The target is VapC, a bacterial ribonuclease of the kind found in toxin–antitoxin systems. Its binding site is largely helical and combines nonpolar side chains with charged ones of both signs.

Target sequence: MAKFLLDSDVLIWLLRGRAETMRLVDRLHGGTHAALACSALSVLEVWTGVRPGEERRTEALMESLQVVPVDASIARRAAGLLVSRKRQRDPREWIDVLIAATCLELHLTLVTYNARDYPYPDISLYPTSVIS

The starting design, a 67-residue minibinder: MEELRREIRRLAREIERAVRRLSPEDREEVAGEKNAVLFPASSVRSERSARLAIEVMEEFLRELRRR

The two are predicted to dock like this:
Amino acid sequence: MAKFLLDSDVLIWLLRGRAETMRLVDRLHGGTHAALACSALSVLEVWTGVRPGEERRTEALMESLQVVPVDASIARRAAGLLVSRKRQRDPREWIDVLIAATCLELHLTLVTYNARDYPYPDISLYPTSVIS
Amino acid sequence: MEELRREIRRLAREIERAVRRLSPEDREEVAGEKNAVLFPASSVRSERSARLAIEVMEEFLRELRRR
Repeated sequence: MAKFLLDSDVLIWLLRGRAETMRLVDRLHGGTHAALACSALSVLEVWTGVRPGEERRTEALMESLQVVPVDASIARRAAGLLVSRKRQRDPREWIDVLIAATCLELHLTLVTYNARDYPYPDISLYPTSVIS
Repeated sequence: MEELRREIRRLAREIERAVRRLSPEDREEVAGEKNAVLFPASSVRSERSARLAIEVMEEFLRELRRR
């Protein structure tokens, strides 16, 4: 089963072939043979940014990952995070909090270049900026 | 599935060879796209994903050979 969940920004950089992101992902494989995962919400975000002619590469990338659905348990945890931060009425945070809730429920380590967007207690964040 | 993985390895070698024939400038221009094409191929999980990877690799190889 997957151990790491790749945030949308990481997926976009993989689609664009950024060398630093390739090395980051290689480090995840090099320590284990853990499958890599992403949230179904990242599928939404990646596909909304797809450029003409990139459809098949994007499909190939998504098929290479374990896509984690958002179920009722994850949604309930996300709701708790929103209420505790008094942000339940701001839908702009819903994608990030659902991704965070996915990581918390399934005990996954989030890989993201935007750690500031995930100020949640107990979330496991992979260090992306320390050794780049 | 073994046959598809062999075809993927064959295509990867052909892509690397085609890239080596390019000028240093052209190699730098395609480096990102090469990485993007080869990453999914290293992680194929099903016959469907393998066939998608092969399709993407074949198209990229054709593009490299036109340069």

All structures here are computed, and every effect on binding is a prediction drawn from them, not a measurement. Each step mutates the template, meaning the best design so far, and is compared with it.

## Step 1: positions 39 and 48

The takeaway for p.Phe39Arg with p.Arg48Gln is that predicted binding deteriorates. In the template, Phe39 on helix 2 rests against the target's Leu14, Met22, Val25 and Leu61, while Arg48 on helix 3 forms salt bridges with its Glu59 and Glu63. The variant cannot be placed reliably on the target. Putting a charge in a nonpolar patch and removing one beside two acids could each be costly. The template stays.

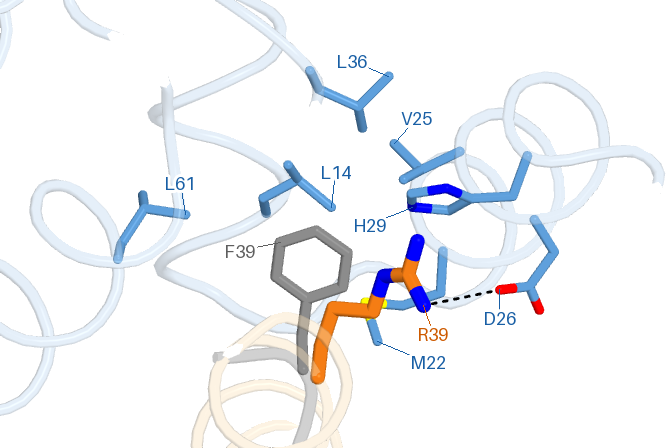
Close-up of p.Phe39Arg by target Leu14, Met22, Val25 and Leu61, with the old side chain gray, the new one orange and target residues blue. Here and below, any dashes link polar atoms that lie close in one sampled model; the discussion ignores those that don't recur across predictions.

## Step 2: positions 32 and 40

Flag on p.Gly32Thr with p.Pro40Asn: possible affinity loss in the model. Both sit on helix 2, where Gly32 grazes the target's Arg16 and Gly17, and Pro40 lies against its Ala60 and Leu61. The variant's position is uncertain. A polar amide may suit that nonpolar pair poorly, or threonine may crowd position 32. Neither is kept.

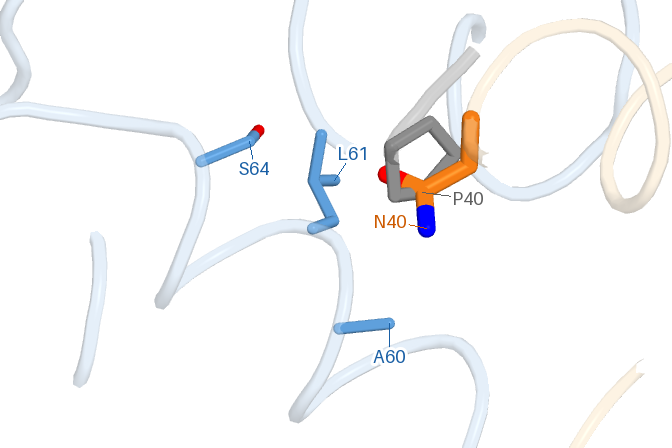
p.Pro40Asn beside target Ala60, Leu61 and Ser64.

## Step 3: positions 32 and 40

Within the binder, p.Gly32Thr with p.Pro40Ser decreases predicted affinity for the target. Again no dependable binding mode emerges. Serine is smaller than asparagine but still offers a polar group to the target's Ala60 and Leu61. Because this step and the previous one share Thr32, they cannot pin the loss on position 40. The template is unchanged.

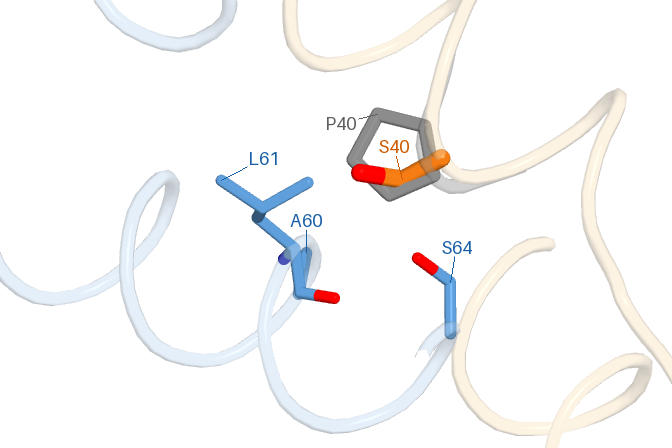
p.Pro40Ser beside target Ala60, Leu61 and Ser64.

## Step 4: positions 37 and 45

With p.Val37Ile and p.Arg45Lys, binding to the target drops, per the model. Val37 on helix 2 only brushes the target's Arg57. Arg45, in a binder loop, lies against target Ser64 and hydrogen-bonds to the Leu65 backbone. Lysine keeps the charge but lacks arginine's reach and flat guanidinium group. That may matter, but the variant's placement is too uncertain to tell, and both mutations are dropped.

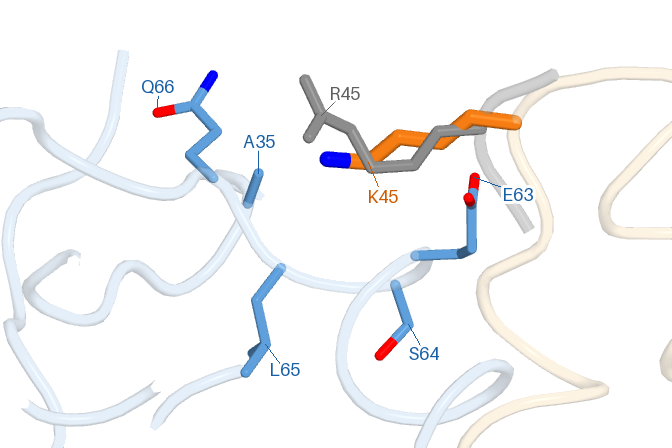
p.Arg45Lys near target Glu63, Ser64, Leu65 and Gln66.

## Step 5: positions 9 and 35

For p.Arg9Glu with p.Asn35Arg, the takeaway is that predicted binding improves. On helix 2, Asn35 hydrogen-bonds to the target's Gly17 backbone and touches Gly17 and Met22. Arg35 keeps all of this and also reaches Ala19, while the binder's Arg45 gains packing against target Leu65. Position 9, on helix 1, has no lasting target contact either way. The longer side chain at 35 is therefore the likelier cause, though it is not tested alone. Both mutations enter the template.

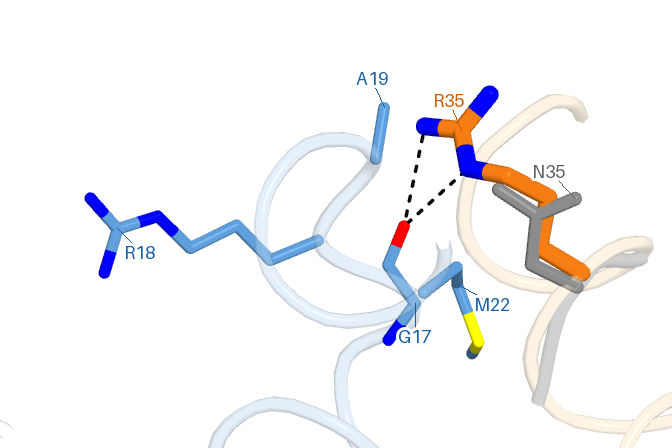
p.Asn35Arg by target Gly17, Arg18, Ala19 and Met22.

## Step 6: positions 33 and 56

Flag on p.Glu33Trp with p.Val56Gln: a possible large loss of predicted affinity. Glu33 on helix 2 only skims the target's Arg57 in this template, while Val56 on helix 3 packs against its Arg56 and Arg57. The model finds no convincing fit for the variant. Valine may suit the hydrocarbon stems of those arginines better than glutamine does, or tryptophan may be too bulky. Neither is carried forward.

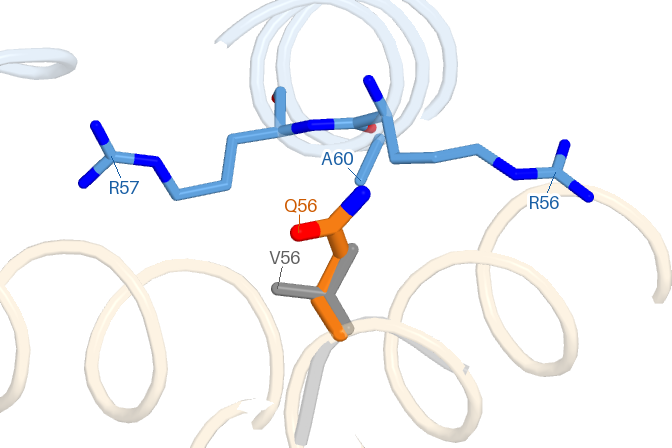
p.Val56Gln, laid onto the template's pose, by target Arg56, Arg57 and Ala60.

## Step 7: positions 35 and 36

The binder changes p.Arg35His and p.Ala36Ile decrease its computed affinity, and the variant has no trustworthy position on the target. Histidine is probably too short to span the target's Gly17, Ala19 and Met22 as Arg35 does. Ala36, next along helix 2, sits just within reach of target Leu14 through Gly17, Met22 and Arg57, surroundings that may leave little room for a branched side chain. The template stays.

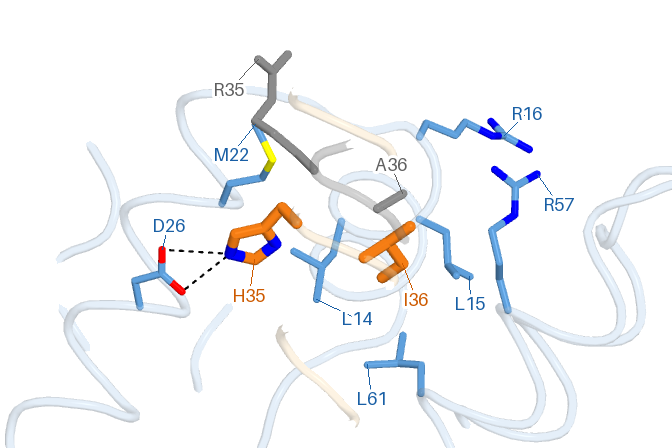
p.Arg35His and p.Ala36Ile among target Leu14, Leu15, Arg16, Met22 and Arg57.

## Step 8: position 40

With p.Pro40Ile, binding rises sharply, per the model. Isoleucine keeps proline's contacts with the target's Ala60 and Leu61 and extends to Arg57, although the binder's Arg45 loses its packing on target Leu65. This single mutation earns the credit. A larger nonpolar side chain probably covers the patch better, and replacing proline restores a backbone NH that may steady helix 2. Asparagine and serine also restore that NH, yet their variants lose ground, which is consistent with a preference for hydrophobic bulk. Ile40 joins the template.

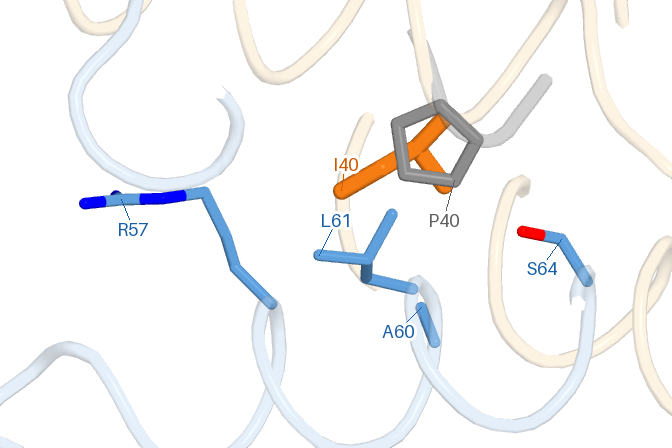
p.Pro40Ile by target Arg57, Ala60, Leu61 and Ser64.

## Step 9: positions 48 and 49

The takeaway for p.Arg48Asn with p.Ser49Pro is weaker predicted binding. Short, neutral Asn48 gives up the salt bridges to the target's Glu59 and Glu63 and makes no lasting contact in their place. Pro49 touches Glu63 as serine does, but the binder's Phe39 loses contact with target Leu61. As in step 1, the missing positive charge is a plausible cause, though proline could also disturb helix 3. Both are dropped.

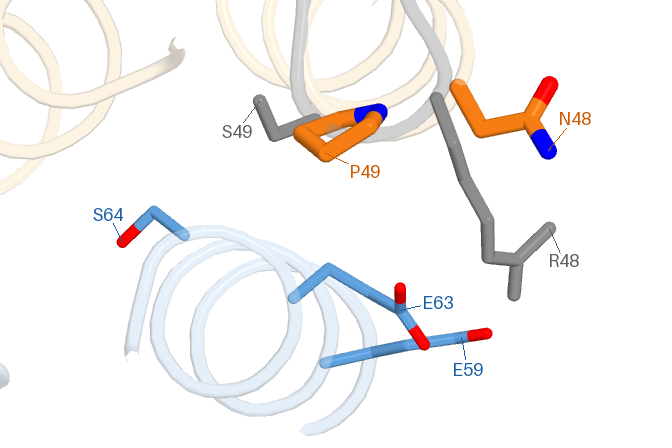
p.Arg48Asn and p.Ser49Pro by target Glu59, Glu63 and Ser64.

## Step 10: position 37

Flag on p.Val37Phe: possible affinity loss, as computed. The ring packs against the target's Arg57, which valine hardly reaches, but the binder's Ile40 and Val56 both lose that residue, and Arg48 loses its salt bridge to target Glu59. New contacts from binder Val56 to target Ala60 and binder Glu59 to target Arg56 evidently do not compensate. Extra bulk here seems to displace better interactions, so Val37 stays.

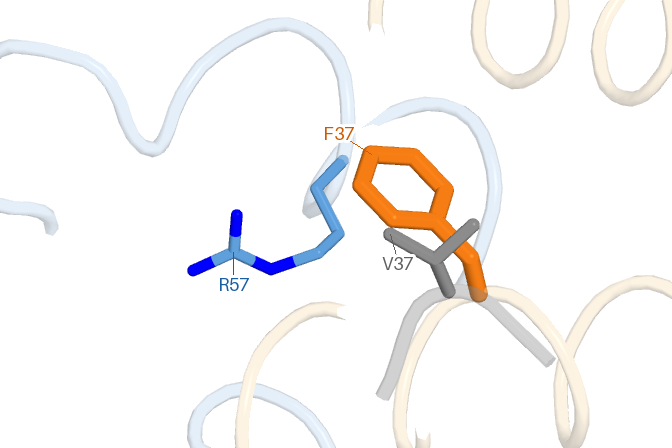
p.Val37Phe beside target Arg57.

## Step 11: positions 36 and 59

Within the binder, p.Ala36Arg with p.Glu59Asp greatly decreases predicted affinity. Ala36 now rests on the target's Leu15, while the binder's Glu59, on helix 3, has only marginal contact with target Arg56. The variant cannot be positioned with confidence. A long cation in a tight spot near the target's Arg16 and Arg57 seems the likelier problem, but the shortened acid is not cleared. Neither is kept.

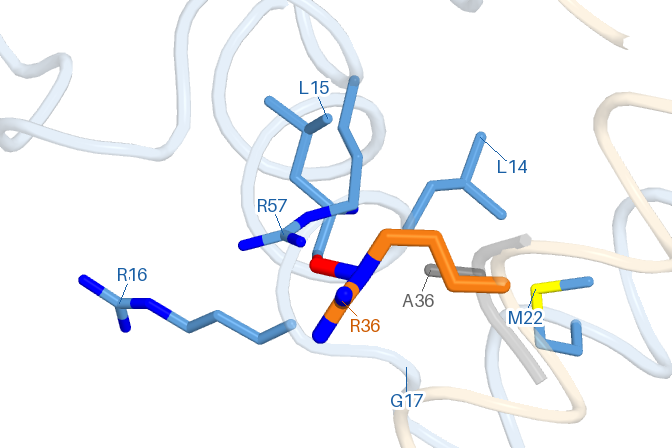
p.Ala36Arg among target Leu14, Leu15, Arg16, Gly17, Met22 and Arg57.

## Step 12: position 43

With p.Ser43Ala, binding holds about steady, per the model. This loop serine makes only glancing contact with the target's Ser64, and alanine hydrogen-bonds to that residue through its backbone. The hydroxyl appears dispensable in this template, but removing it brings no clear benefit, so Ser43 remains.

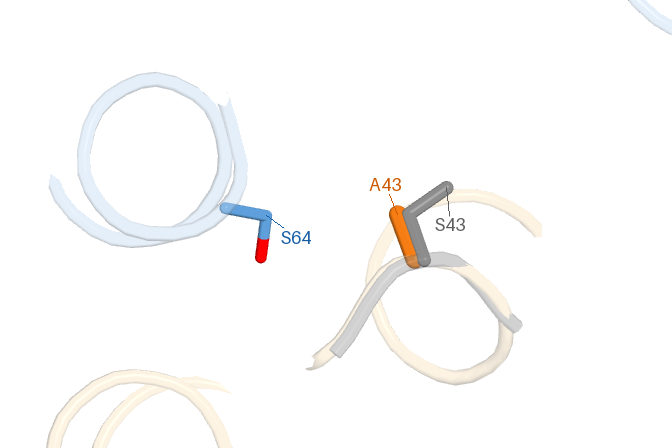
p.Ser43Ala beside target Ser64.

## Step 13: positions 34 and 44

For p.Lys34Arg with p.Val44Pro, the takeaway is stronger predicted binding. Neither position 34 on helix 2 nor position 44 in the loop holds a target contact, before or after. The gains appear elsewhere: the binder's Phe39 packs on target His33 and hydrogen-bonds to it through the backbone, and binder Ser42 also hydrogen-bonds to His33. Proline may stiffen the loop in a helpful shape, but the contacts do not show which mutation is responsible. Both enter the template.

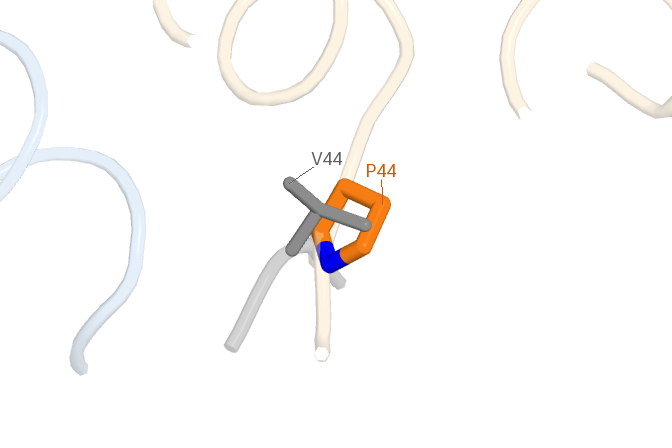
p.Val44Pro, with no target residue close enough to be drawn.

## Step 14: position 33

Flag on p.Glu33Thr: possibly no real change in modelled affinity. The binder's Glu33 forms a salt bridge with target Arg57 in this template, whereas threonine scarcely reaches it. The bridge therefore seems to add little, perhaps because water competes for both charges. Glu33 is retained.

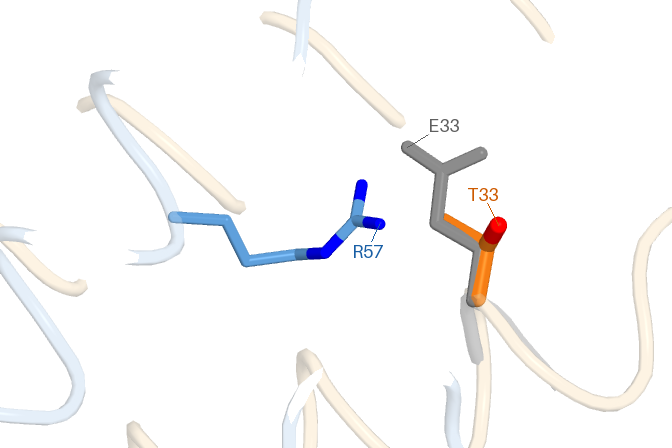
p.Glu33Thr beside target Arg57.

## Step 15: positions 32 and 43

The binder changes p.Gly32Gln and p.Ser43Lys greatly decrease expected affinity. Gln32 packs on the target's Gly17, which glycine only grazes. Ser43 by now lies against target Thr32 and His33 and hydrogen-bonds to the His33 backbone; lysine trades these for packing and a backbone hydrogen bond at target Gly31. Both positions may need small side chains, which would fit the tolerance of Ala43 in the earlier template. Neither mutation is kept.

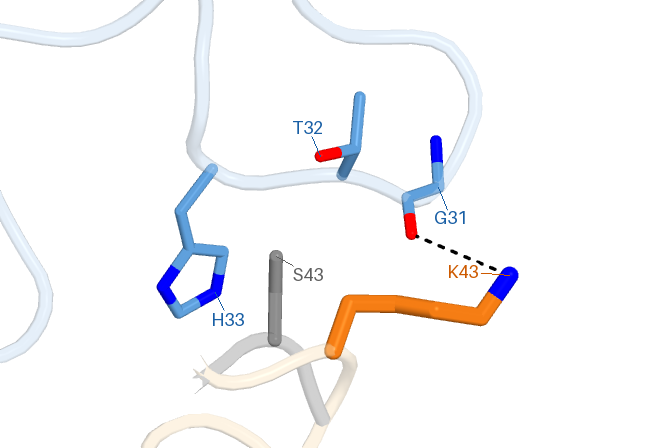
p.Ser43Lys by target Gly31, Thr32 and His33.

## Step 16: positions 32 and 36

With p.Gly32Trp and p.Ala36Leu, binding drops steeply, per the model. Trp32 packs on the target's Arg16 and Gly17 and hydrogen-bonds to the Leu14 backbone. Leu36 exchanges alanine's contact with target Leu15 for Leu14, Met22 and Arg57. Binder Phe39 gains target His29, and binder Glu59 pairs with target Arg56. However, Arg35 loses its Gly17 hydrogen bond and Ala19 contact, and Phe39 loses Leu14. The added bulk probably shifts helix 2 out of its seat, and the template stays.

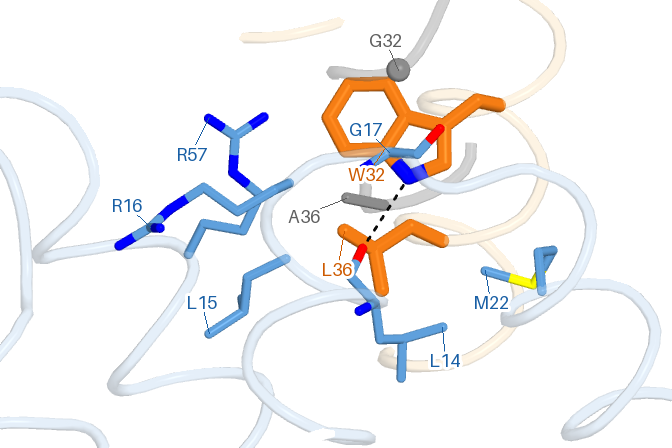
p.Gly32Trp and p.Ala36Leu among target Leu14, Leu15, Arg16, Gly17, Met22 and Arg57.

## What the target wants

The best design is the template from step 13, carrying p.Arg9Glu, p.Lys34Arg, p.Asn35Arg, p.Pro40Ile and p.Val44Pro. Its interface is modelled with confidence, and its predicted binding is far better than the starting design's.

Final sequence: MEELRREIERLAREIERAVRRLSPEDREEVAGERRAVLFIASSPRSERSARLAIEVMEEFLRELRRR

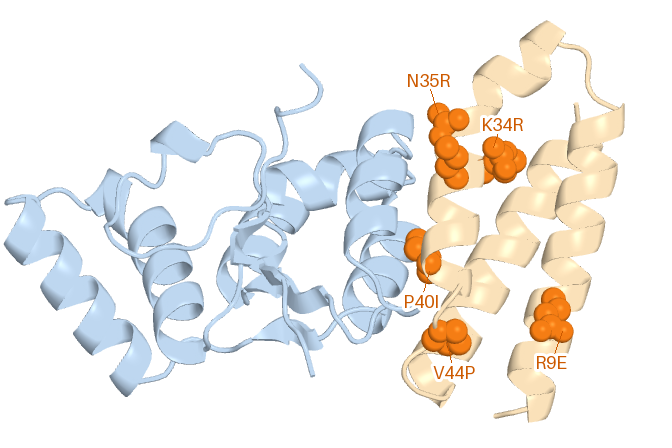
The final complex, with the target pale blue, the binder pale orange and side chains that differ from the start as orange spheres.

The predictions favor a nonpolar center on helix 2: Phe39 against the target's Leu14, Met22, Val25 and Leu61, and Ile40 against its Arg57, Ala60 and Leu61. Ile40 is the only gain isolated to one mutation. Nearby, they favor a long hydrogen-bond donor at 35 that reaches the target's Gly17 backbone.

On helix 3, the favored arrangement keeps positively charged Arg48 by the target's Glu59 and Glu63, with nonpolar Leu52 on Ala60 and Val56 on Arg56 and Arg57. Around the binder's loop, Ser42 and Ser43 meet target His33, Pro44 may provide support, and Arg45 lies along target Glu63 through Gln66. The charge at binder position 33 appears optional.

The predictions argue against polar or charged residues at 39 and 40, neutral ones at 48, and added bulk at 32, 36, 37 and 43. Apart from phenylalanine at 37, these warnings rest on paired mutations. Small residues where the binder runs close to the target seem to let the larger ones sit properly.